# Designing a minibinder against an Aeromonas veronii tail fiber assembly protein

Target sequence: MGIYFSAHEMGFFSSELYEQATMPADVKPVTQQDYLRLLDGMSQGHHLGADDQGEPMLLPPTTATTEQLAGIAKAEQSTRLREAADAIAPLLYLETTNQLSDTETMMLANWRQYTVEVSRANQQPGWPSTISWPVKPG

Starting binder, 73 residues: SKEEKEELKKKLKKLFKKALKEFRKENGIKKLSKEDEEKLFEKFLRFINPETISSEEGVFDFTFFFLIIFLLN

Predicted complex (target, then binder):
Amino acid sequence: MGIYFSAHEMGFFSSELYEQATMPADVKPVTQQDYLRLLDGMSQGHHLGADDQGEPMLLPPTTATTEQLAGIAKAEQSTRLREAADAIAPLLYLETTNQLSDTETMMLANWRQYTVEVSRANQQPGWPSTISWPVKPG
Amino acid sequence: SKEEKEELKKKLKKLFKKALKEFRKENGIKKLSKEDEEKLFEKFLRFINPETISSEEGVFDFTFFFLIIFLLN
């Protein structure tokens, strides 16, 4: 009973989930302590590699490249901007026809401020790694 | 046994599907095709050590797993 690592597949195989005969031929046993150490390192940004002997090792945190993190942040930004645009559209119509209530006037202003803050998220010092998203109105 | 392994995989698949749905909703990610979901589940099985989950820690951090997978892809 144990956990095994395959350098060829770059992954782990647990004997609780896989029959030994179905595992890649190059598997090597990994102690539970080493498995937990490897998992912890990957959670902190290191990535899984293999040494010359086919043993698992942590490679330096190369990333989520800045590019990968930026992609995730831009997707979040886009989602928030789309949500804001959907909320603003009916309020904008009421504004241009002078039909806003006092409550709707406040909500439109809040969404506009939110939109500006989200649109400028890429200017935050922590972009793209640590982003302070504004609180949604309403 | 082989039967026990398949039963454990079924339990893990239920947990995985629930966690994937929550992660997708939180991050604005579209629903995956059945094929892509199965492929992702196979990757999950190659990261997990069920002995660690059941005996010591309680709950595997699916958010961590999905971040690794989506960041690497």

The site on this tail fiber assembly protein has three parts: a strand around Phe12 and Phe13, a loop from Ser15 to Glu19, and a helical face carrying Tyr35, Leu36, Leu39 and Met42. The binder's first helix lies against the loop, the end of its second helix meets the strand, and the following loop and third helix reach the helical face. All structures and changes in binding described here are computed rather than measured.

## p.Glu51His/p.Leu71Asp

In terms of predicted binding, this candidate is neither a gain nor a loss relative to the starting design. Binder Glu51 sits near target Glu16, and histidine should relieve that repulsion, while Asp71 puts a charge where leucine packed within the binder. The candidate has no reliable pose, so we cannot tell whether these effects cancel. The starting design remains the current lead.

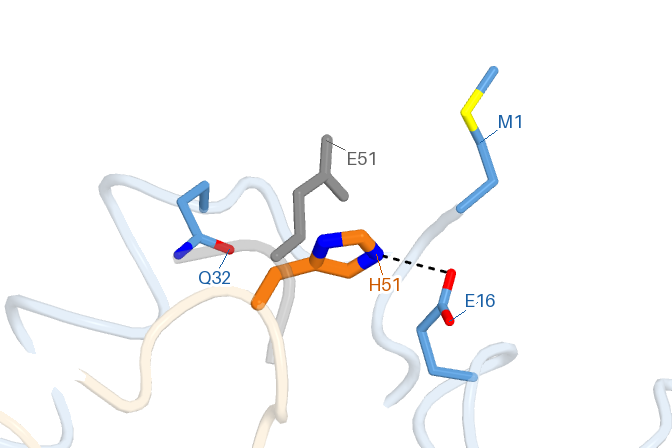
p.Glu51His near target Met1, Glu16 and Gln32, with the old side chain gray, the new one orange and target residues blue. Dashes in these pictures mark polar contacts in a single prediction; the discussion ignores those that don't recur across predictions.

## p.Glu51Ser/p.Ser55Thr/p.Leu71Ile

This combination is predicted to be a far better binder. Ser51 replaces the repulsion with a hydrogen bond to target Glu16, while Thr55 and Ile71 make no lasting target contact. Binder Asn49 gains a hydrogen bond to target Ser14, and binder Thr52 and Phe65 pick up target Leu36 and Leu39, respectively, although binder Leu45 leaves Leu17. The serine is the likeliest contributor, but it is not tested alone. All three mutations carry forward in the current lead.

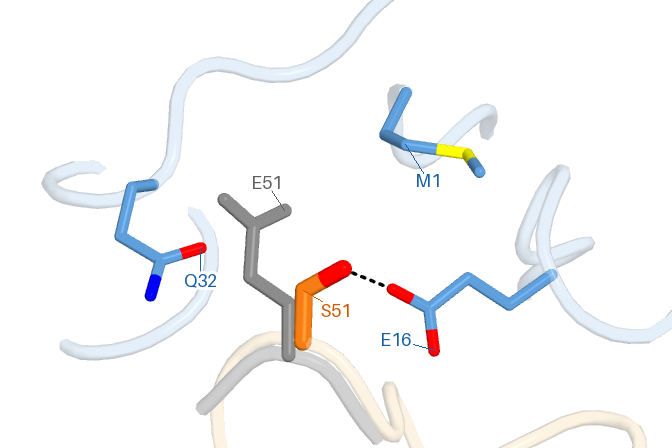
p.Glu51Ser beside target Met1, Glu16 and Gln32.

## p.Ser1Asp/p.Leu8Glu

If these mutations are applied, predicted binding falls sharply. Binder Ser1 only grazes target Glu19, but Leu8 rests against target Leu17. No dependable pose emerges; plausibly, glutamate is a poor partner for leucine, and both new acids are unwelcome beside an acidic loop.

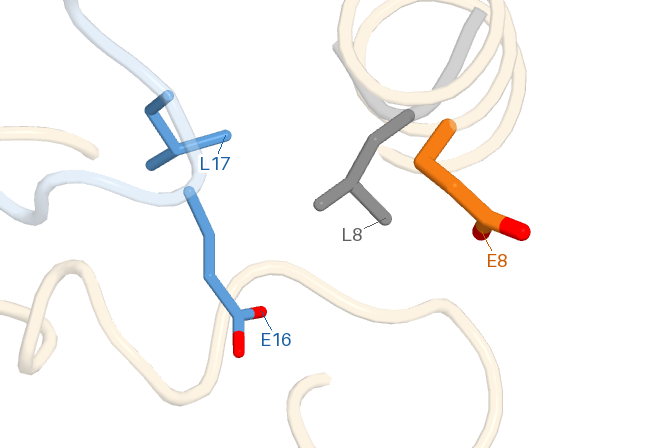
p.Leu8Glu, overlaid on the current lead's pose, with target Glu16 and Leu17.

## p.Lys5Gly/p.Lys9Thr

What this pair does, basically, is greatly reduce modelled binding. Binder Lys5 lies along target Glu16 to Glu19, hydrogen-bonding to the Ser15 backbone and forming a salt bridge with Glu19. Binder Lys9 touches target Leu17 and bonds to its backbone. The new pose is uncertain, but neither glycine nor threonine has a lysine's reach or charge.

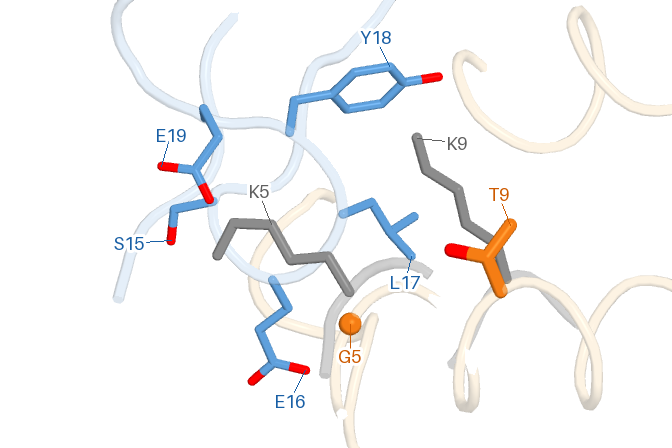
p.Lys5Gly/p.Lys9Thr, overlaid on the current lead's pose, along target Ser15 to Glu19.

## p.Lys31Pro/p.Thr52Gln/p.Phe60Ile

As a result of these mutations, much predicted affinity is lost. Binder Thr52 nestles against target Tyr35 and Leu36, whereas Gln52 touches Gln32 instead. Binder Phe64 gains target Ser43, but the Ser51 hydrogen bond goes, as do binder Phe47's contact with Phe12 and Phe62's with Leu39. Positions 31 and 60 have no persistent target contact, though changing them could disturb the fold.

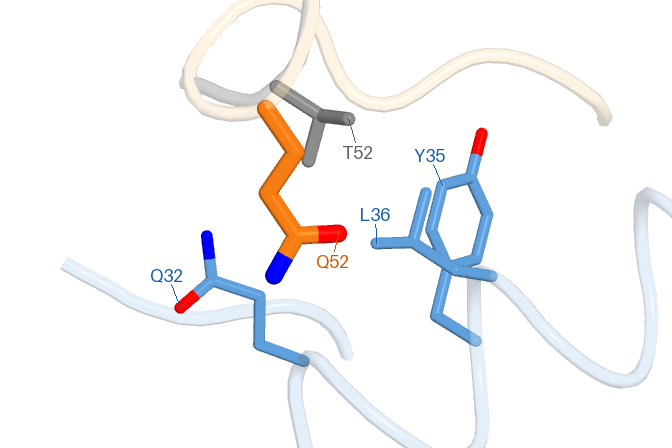
p.Thr52Gln with target Gln32, Tyr35 and Leu36.

## p.Lys5Leu/p.Leu8Ala/p.Arg46His

This trio renders the binder far less sticky in the prediction. Binder Arg46 forms a salt bridge with target Glu9, pairs backbone to backbone with Phe12, lies against Phe13 and hydrogen-bonds to Tyr18. Histidine is shorter and mostly neutral, Leu5 cannot form a salt bridge, and Ala8 offers target Leu17 less surface. Without a trustworthy pose, all three remain suspects.

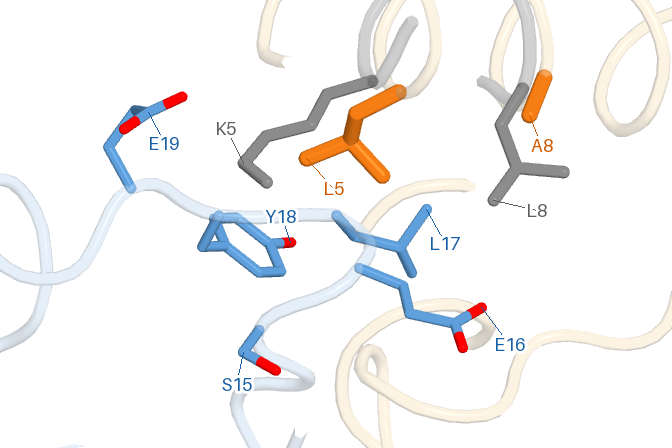
p.Lys5Leu/p.Leu8Ala, overlaid on the current lead's pose, along target Ser15 to Glu19.

## p.Arg46Lys/p.Thr52Glu

For predicted binding, this is a large step backward, and the pose is unresolved. Lysine keeps the charge at binder position 46 but lacks arginine's flat, multiply hydrogen-bonding tip. Glu52, meanwhile, brings a charge to the spot against target Tyr35 and Leu36. Either could be responsible.

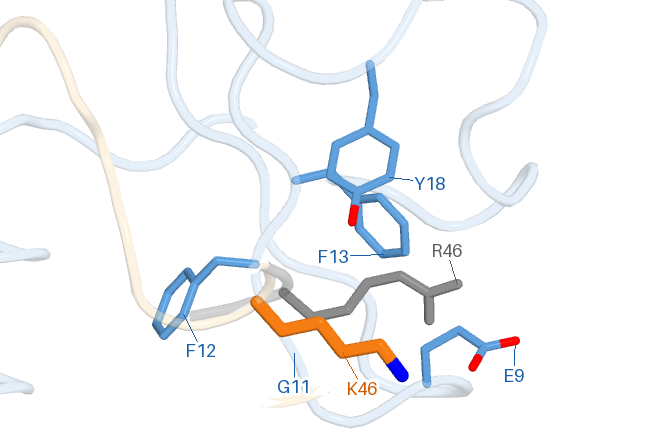
p.Arg46Lys, overlaid on the current lead's pose, with target Glu9, Phe12, Phe13 and Tyr18.

## p.Arg46Tyr/p.Asn49Val/p.Thr52Gln

The prediction marks this candidate as a much worse binder. Tyr46 keeps the backbone pairing with target Phe12 and touches Gly11 and Phe13, but gives up the bonds to Glu9 and Tyr18. Val49 still meets target Ile3 and Tyr35 without Asn49's hydrogen bonds to Ser14 and Tyr35, and Gln52 loses Leu36. The Ser51 bond and some third-helix packing also go, suggesting a broadly loosened interface.

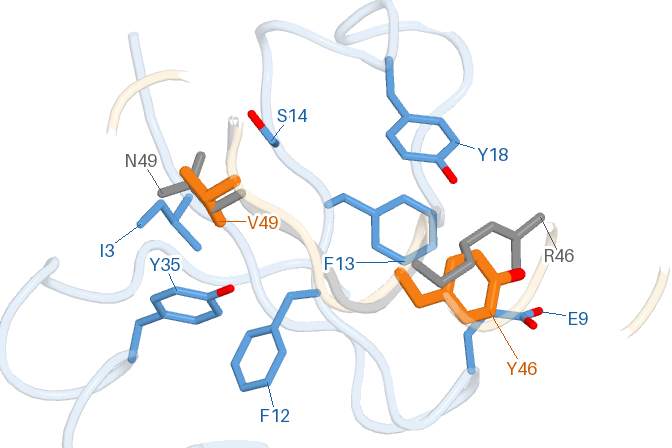
p.Arg46Tyr/p.Asn49Val with target Ile3, Glu9, Phe12, Phe13, Ser14 and Tyr35.

## p.Lys5Phe/p.Leu12Trp

With these mutations, binding is expected to drop steeply. Phenylalanine cannot reproduce binder Lys5's polar bonds, and tryptophan may be too bulky where binder Leu12 meets target Leu17. Both are inferences, since the candidate cannot be placed reliably.

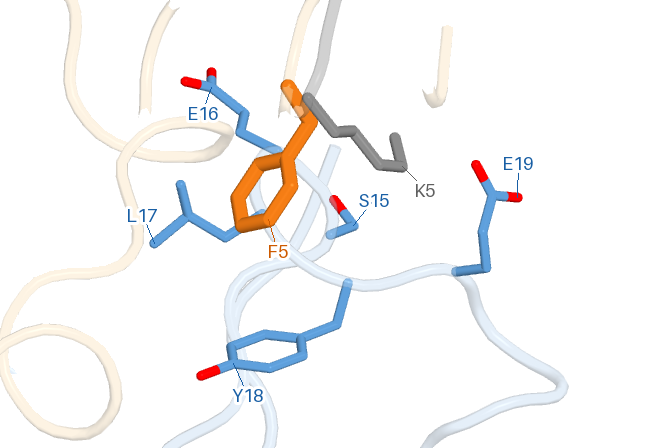
p.Lys5Phe, overlaid on the current lead's pose, along target Ser15 to Glu19.

## p.Ser1Thr/p.Pro50Ser/p.Phe62Leu

These mutations greatly weaken predicted binding and leave the pose in doubt. Binder Pro50 sits against target Glu16 and Leu17 and probably stiffens its own loop, which serine would not do. Leu62 offers target Leu39 less surface than phenylalanine did. Position 1 is peripheral and seems a less likely cause.

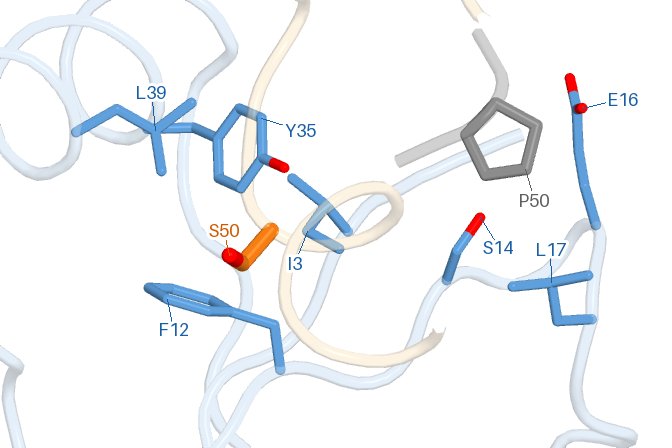
p.Pro50Ser, overlaid on the current lead's pose, near target Phe12, Glu16, Leu17 and Tyr35.

## p.Lys5Met/p.Phe47Leu/p.Ile48Gly

Here a great deal of computed affinity is lost, with no convincing pose. Methionine approximates binder Lys5's length without its charge. Leu47 removes the ring that contacts target Phe12 and Met42. Binder Ile48 only brushes the target, but glycine there could slacken the loop.

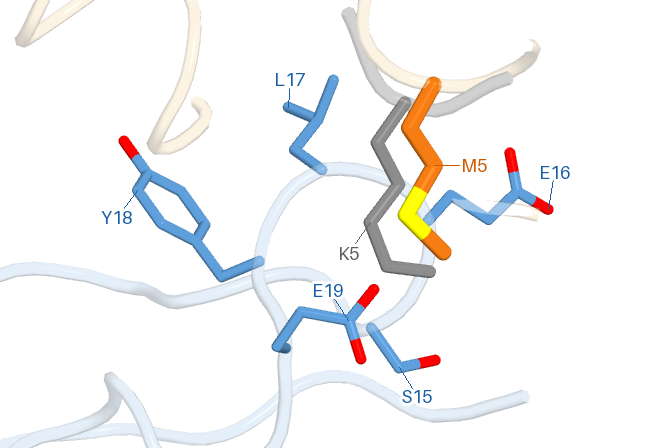
p.Lys5Met, overlaid on the current lead's pose, along target Ser15 to Glu19.

## p.Ile68Lys/p.Ile69Tyr

This pair makes the binder stickier in the model. Binder Ile69 touches only target Met42; Tyr69 keeps that contact, adds His47 and hydrogen-bonds to the Leu48 backbone. Binder Phe47 also gains target Gly11. Position 68 stays clear of the target, so the tyrosine's longer, polar-tipped ring is the probable explanation. Both mutations join the current lead.

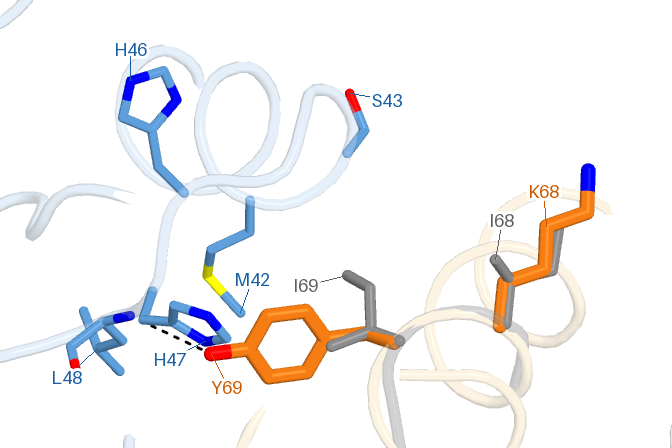
p.Ile68Lys/p.Ile69Tyr near target Met42, His47 and Leu48.

## p.Asn49Tyr/p.Asn73Gln

In predicted binding, this is an improvement over the current lead. Tyr49 gives up the hydrogen bond to target Ser14, keeps Ile3 and both the packing and backbone bond with Tyr35, and extends to Gly2 and Gln32. Binder Ser51 adds a backbone hydrogen bond to target Glu16, while Gln73 merely skims Met42 and His47. The ring plausibly fills space that asparagine and valine leave open. Both mutations carry forward.

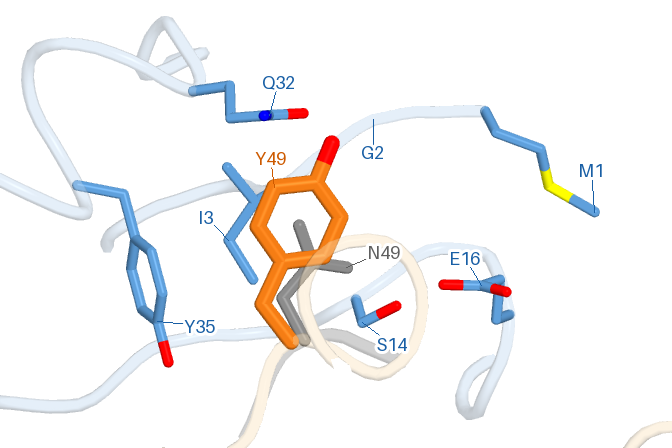
p.Asn49Tyr among target Gly2, Ile3, Ser14, Gln32 and Tyr35.

## p.Lys5Arg/p.Phe47Gln/p.Gln73Asp

This candidate is predicted to be a far poorer binder. Arg5 keeps most of the lysine's contacts but misses the salt bridge with target Glu19. Gln47 retains its backbone bond to target Tyr35 yet loses all packing against Gly11, Phe12, Met42 and Leu48. Asp73 scarcely reaches the target, and binder Tyr69 loses His47. Losing the phenylalanine ring looks costly, though it is not isolated.

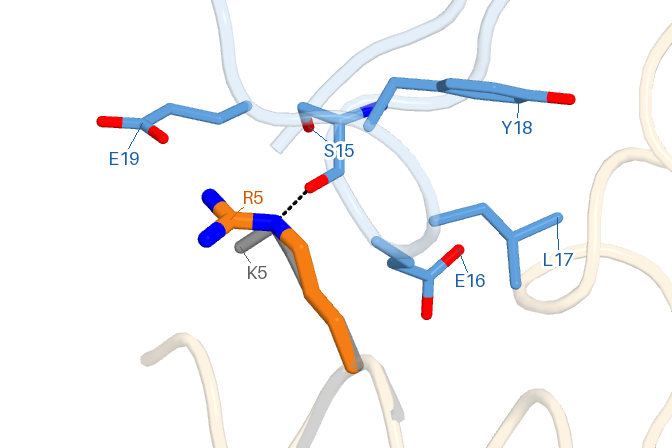
p.Lys5Arg along target Ser15 to Glu19.

## p.Ala19Gly/p.Lys30Glu/p.Thr52Gln

If these are applied, predicted binding goes down. Binder positions 19 and 30 lie off the interface. Gln52 hydrogen-bonds to target Gln32 but abandons Tyr35 and Leu36, and binder Tyr49 loses Gln32. The new bond apparently does not repay the lost packing, although glycine may also weaken the first helix.

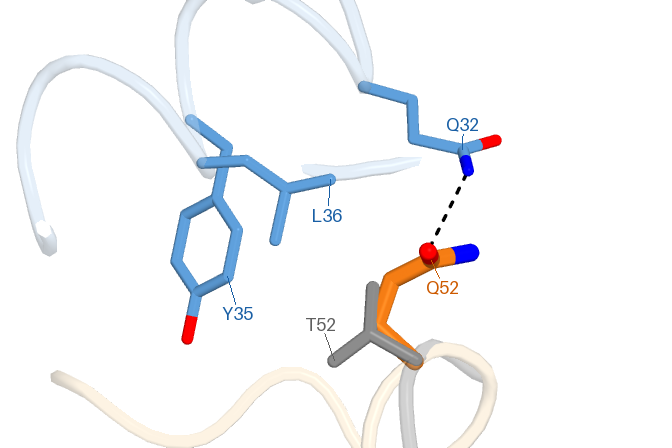
p.Thr52Gln beside target Gln32, Tyr35 and Leu36.

## p.Glu7Lys/p.Thr52Gln

This pair reduces modelled binding. Binder position 7 makes no sustained target contact, and Gln52 repeats the same exchange, again with Tyr49 losing target Gln32. Seeing this with different accompanying mutations points toward the glutamine.

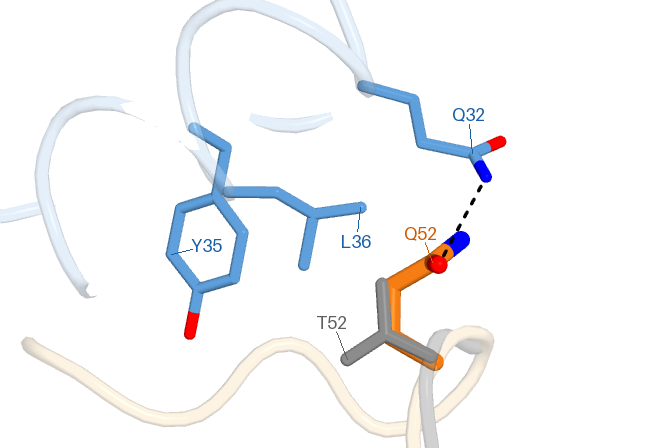
p.Thr52Gln against target Gln32, Tyr35 and Leu36.

## What the target wants

The best design overall carries p.Asn49Tyr/p.Glu51Ser/p.Ser55Thr/p.Ile68Lys/p.Ile69Tyr/p.Leu71Ile/p.Asn73Gln. It is predicted to bind far better than the start, with a confidently modelled interface.

Its sequence: SKEEKEELKKKLKKLFKKALKEFRKENGIKKLSKEDEEKLFEKFLRFIYPSTISTEEGVFDFTFFFLKYFILQ

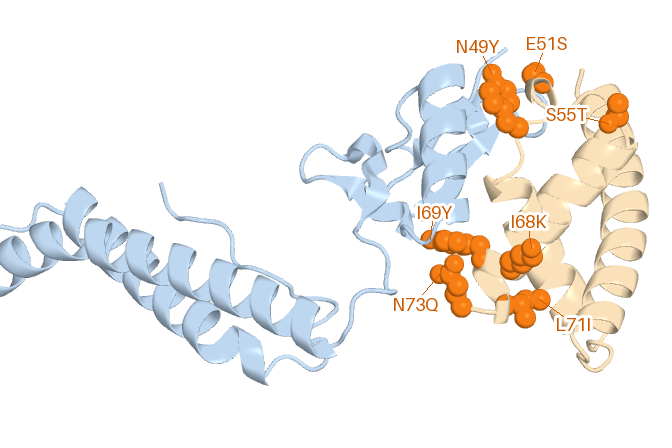
The final complex, with the target pale blue, the binder pale orange and side chains that differ from the start as orange spheres.

Along the target's acidic loop, the predictions favor lysines at binder positions 5 and 9, with Leu8, Leu12, Leu45 and Pro50 gathered around target Leu17. They favor a small hydrogen-bond donor, Ser51, facing target Glu16, and Arg46 bridging to Glu9 at the strand.

Elsewhere, they favor aromatic rings on the binder: Phe47 against target Phe12 and Met42, Tyr49 against Ile3 and Tyr35, Phe62 and Phe65 on Leu39, and Tyr69 reaching His47 and the Leu48 backbone. Compact Thr52 suits the spot beside target Tyr35 and Leu36.

The changes to avoid appear to be acids facing the acidic loop, long polar side chains at binder position 52, and replacement of Lys5, Arg46 or Phe47. Because every candidate combines mutations, each of these single-position preferences remains an inference.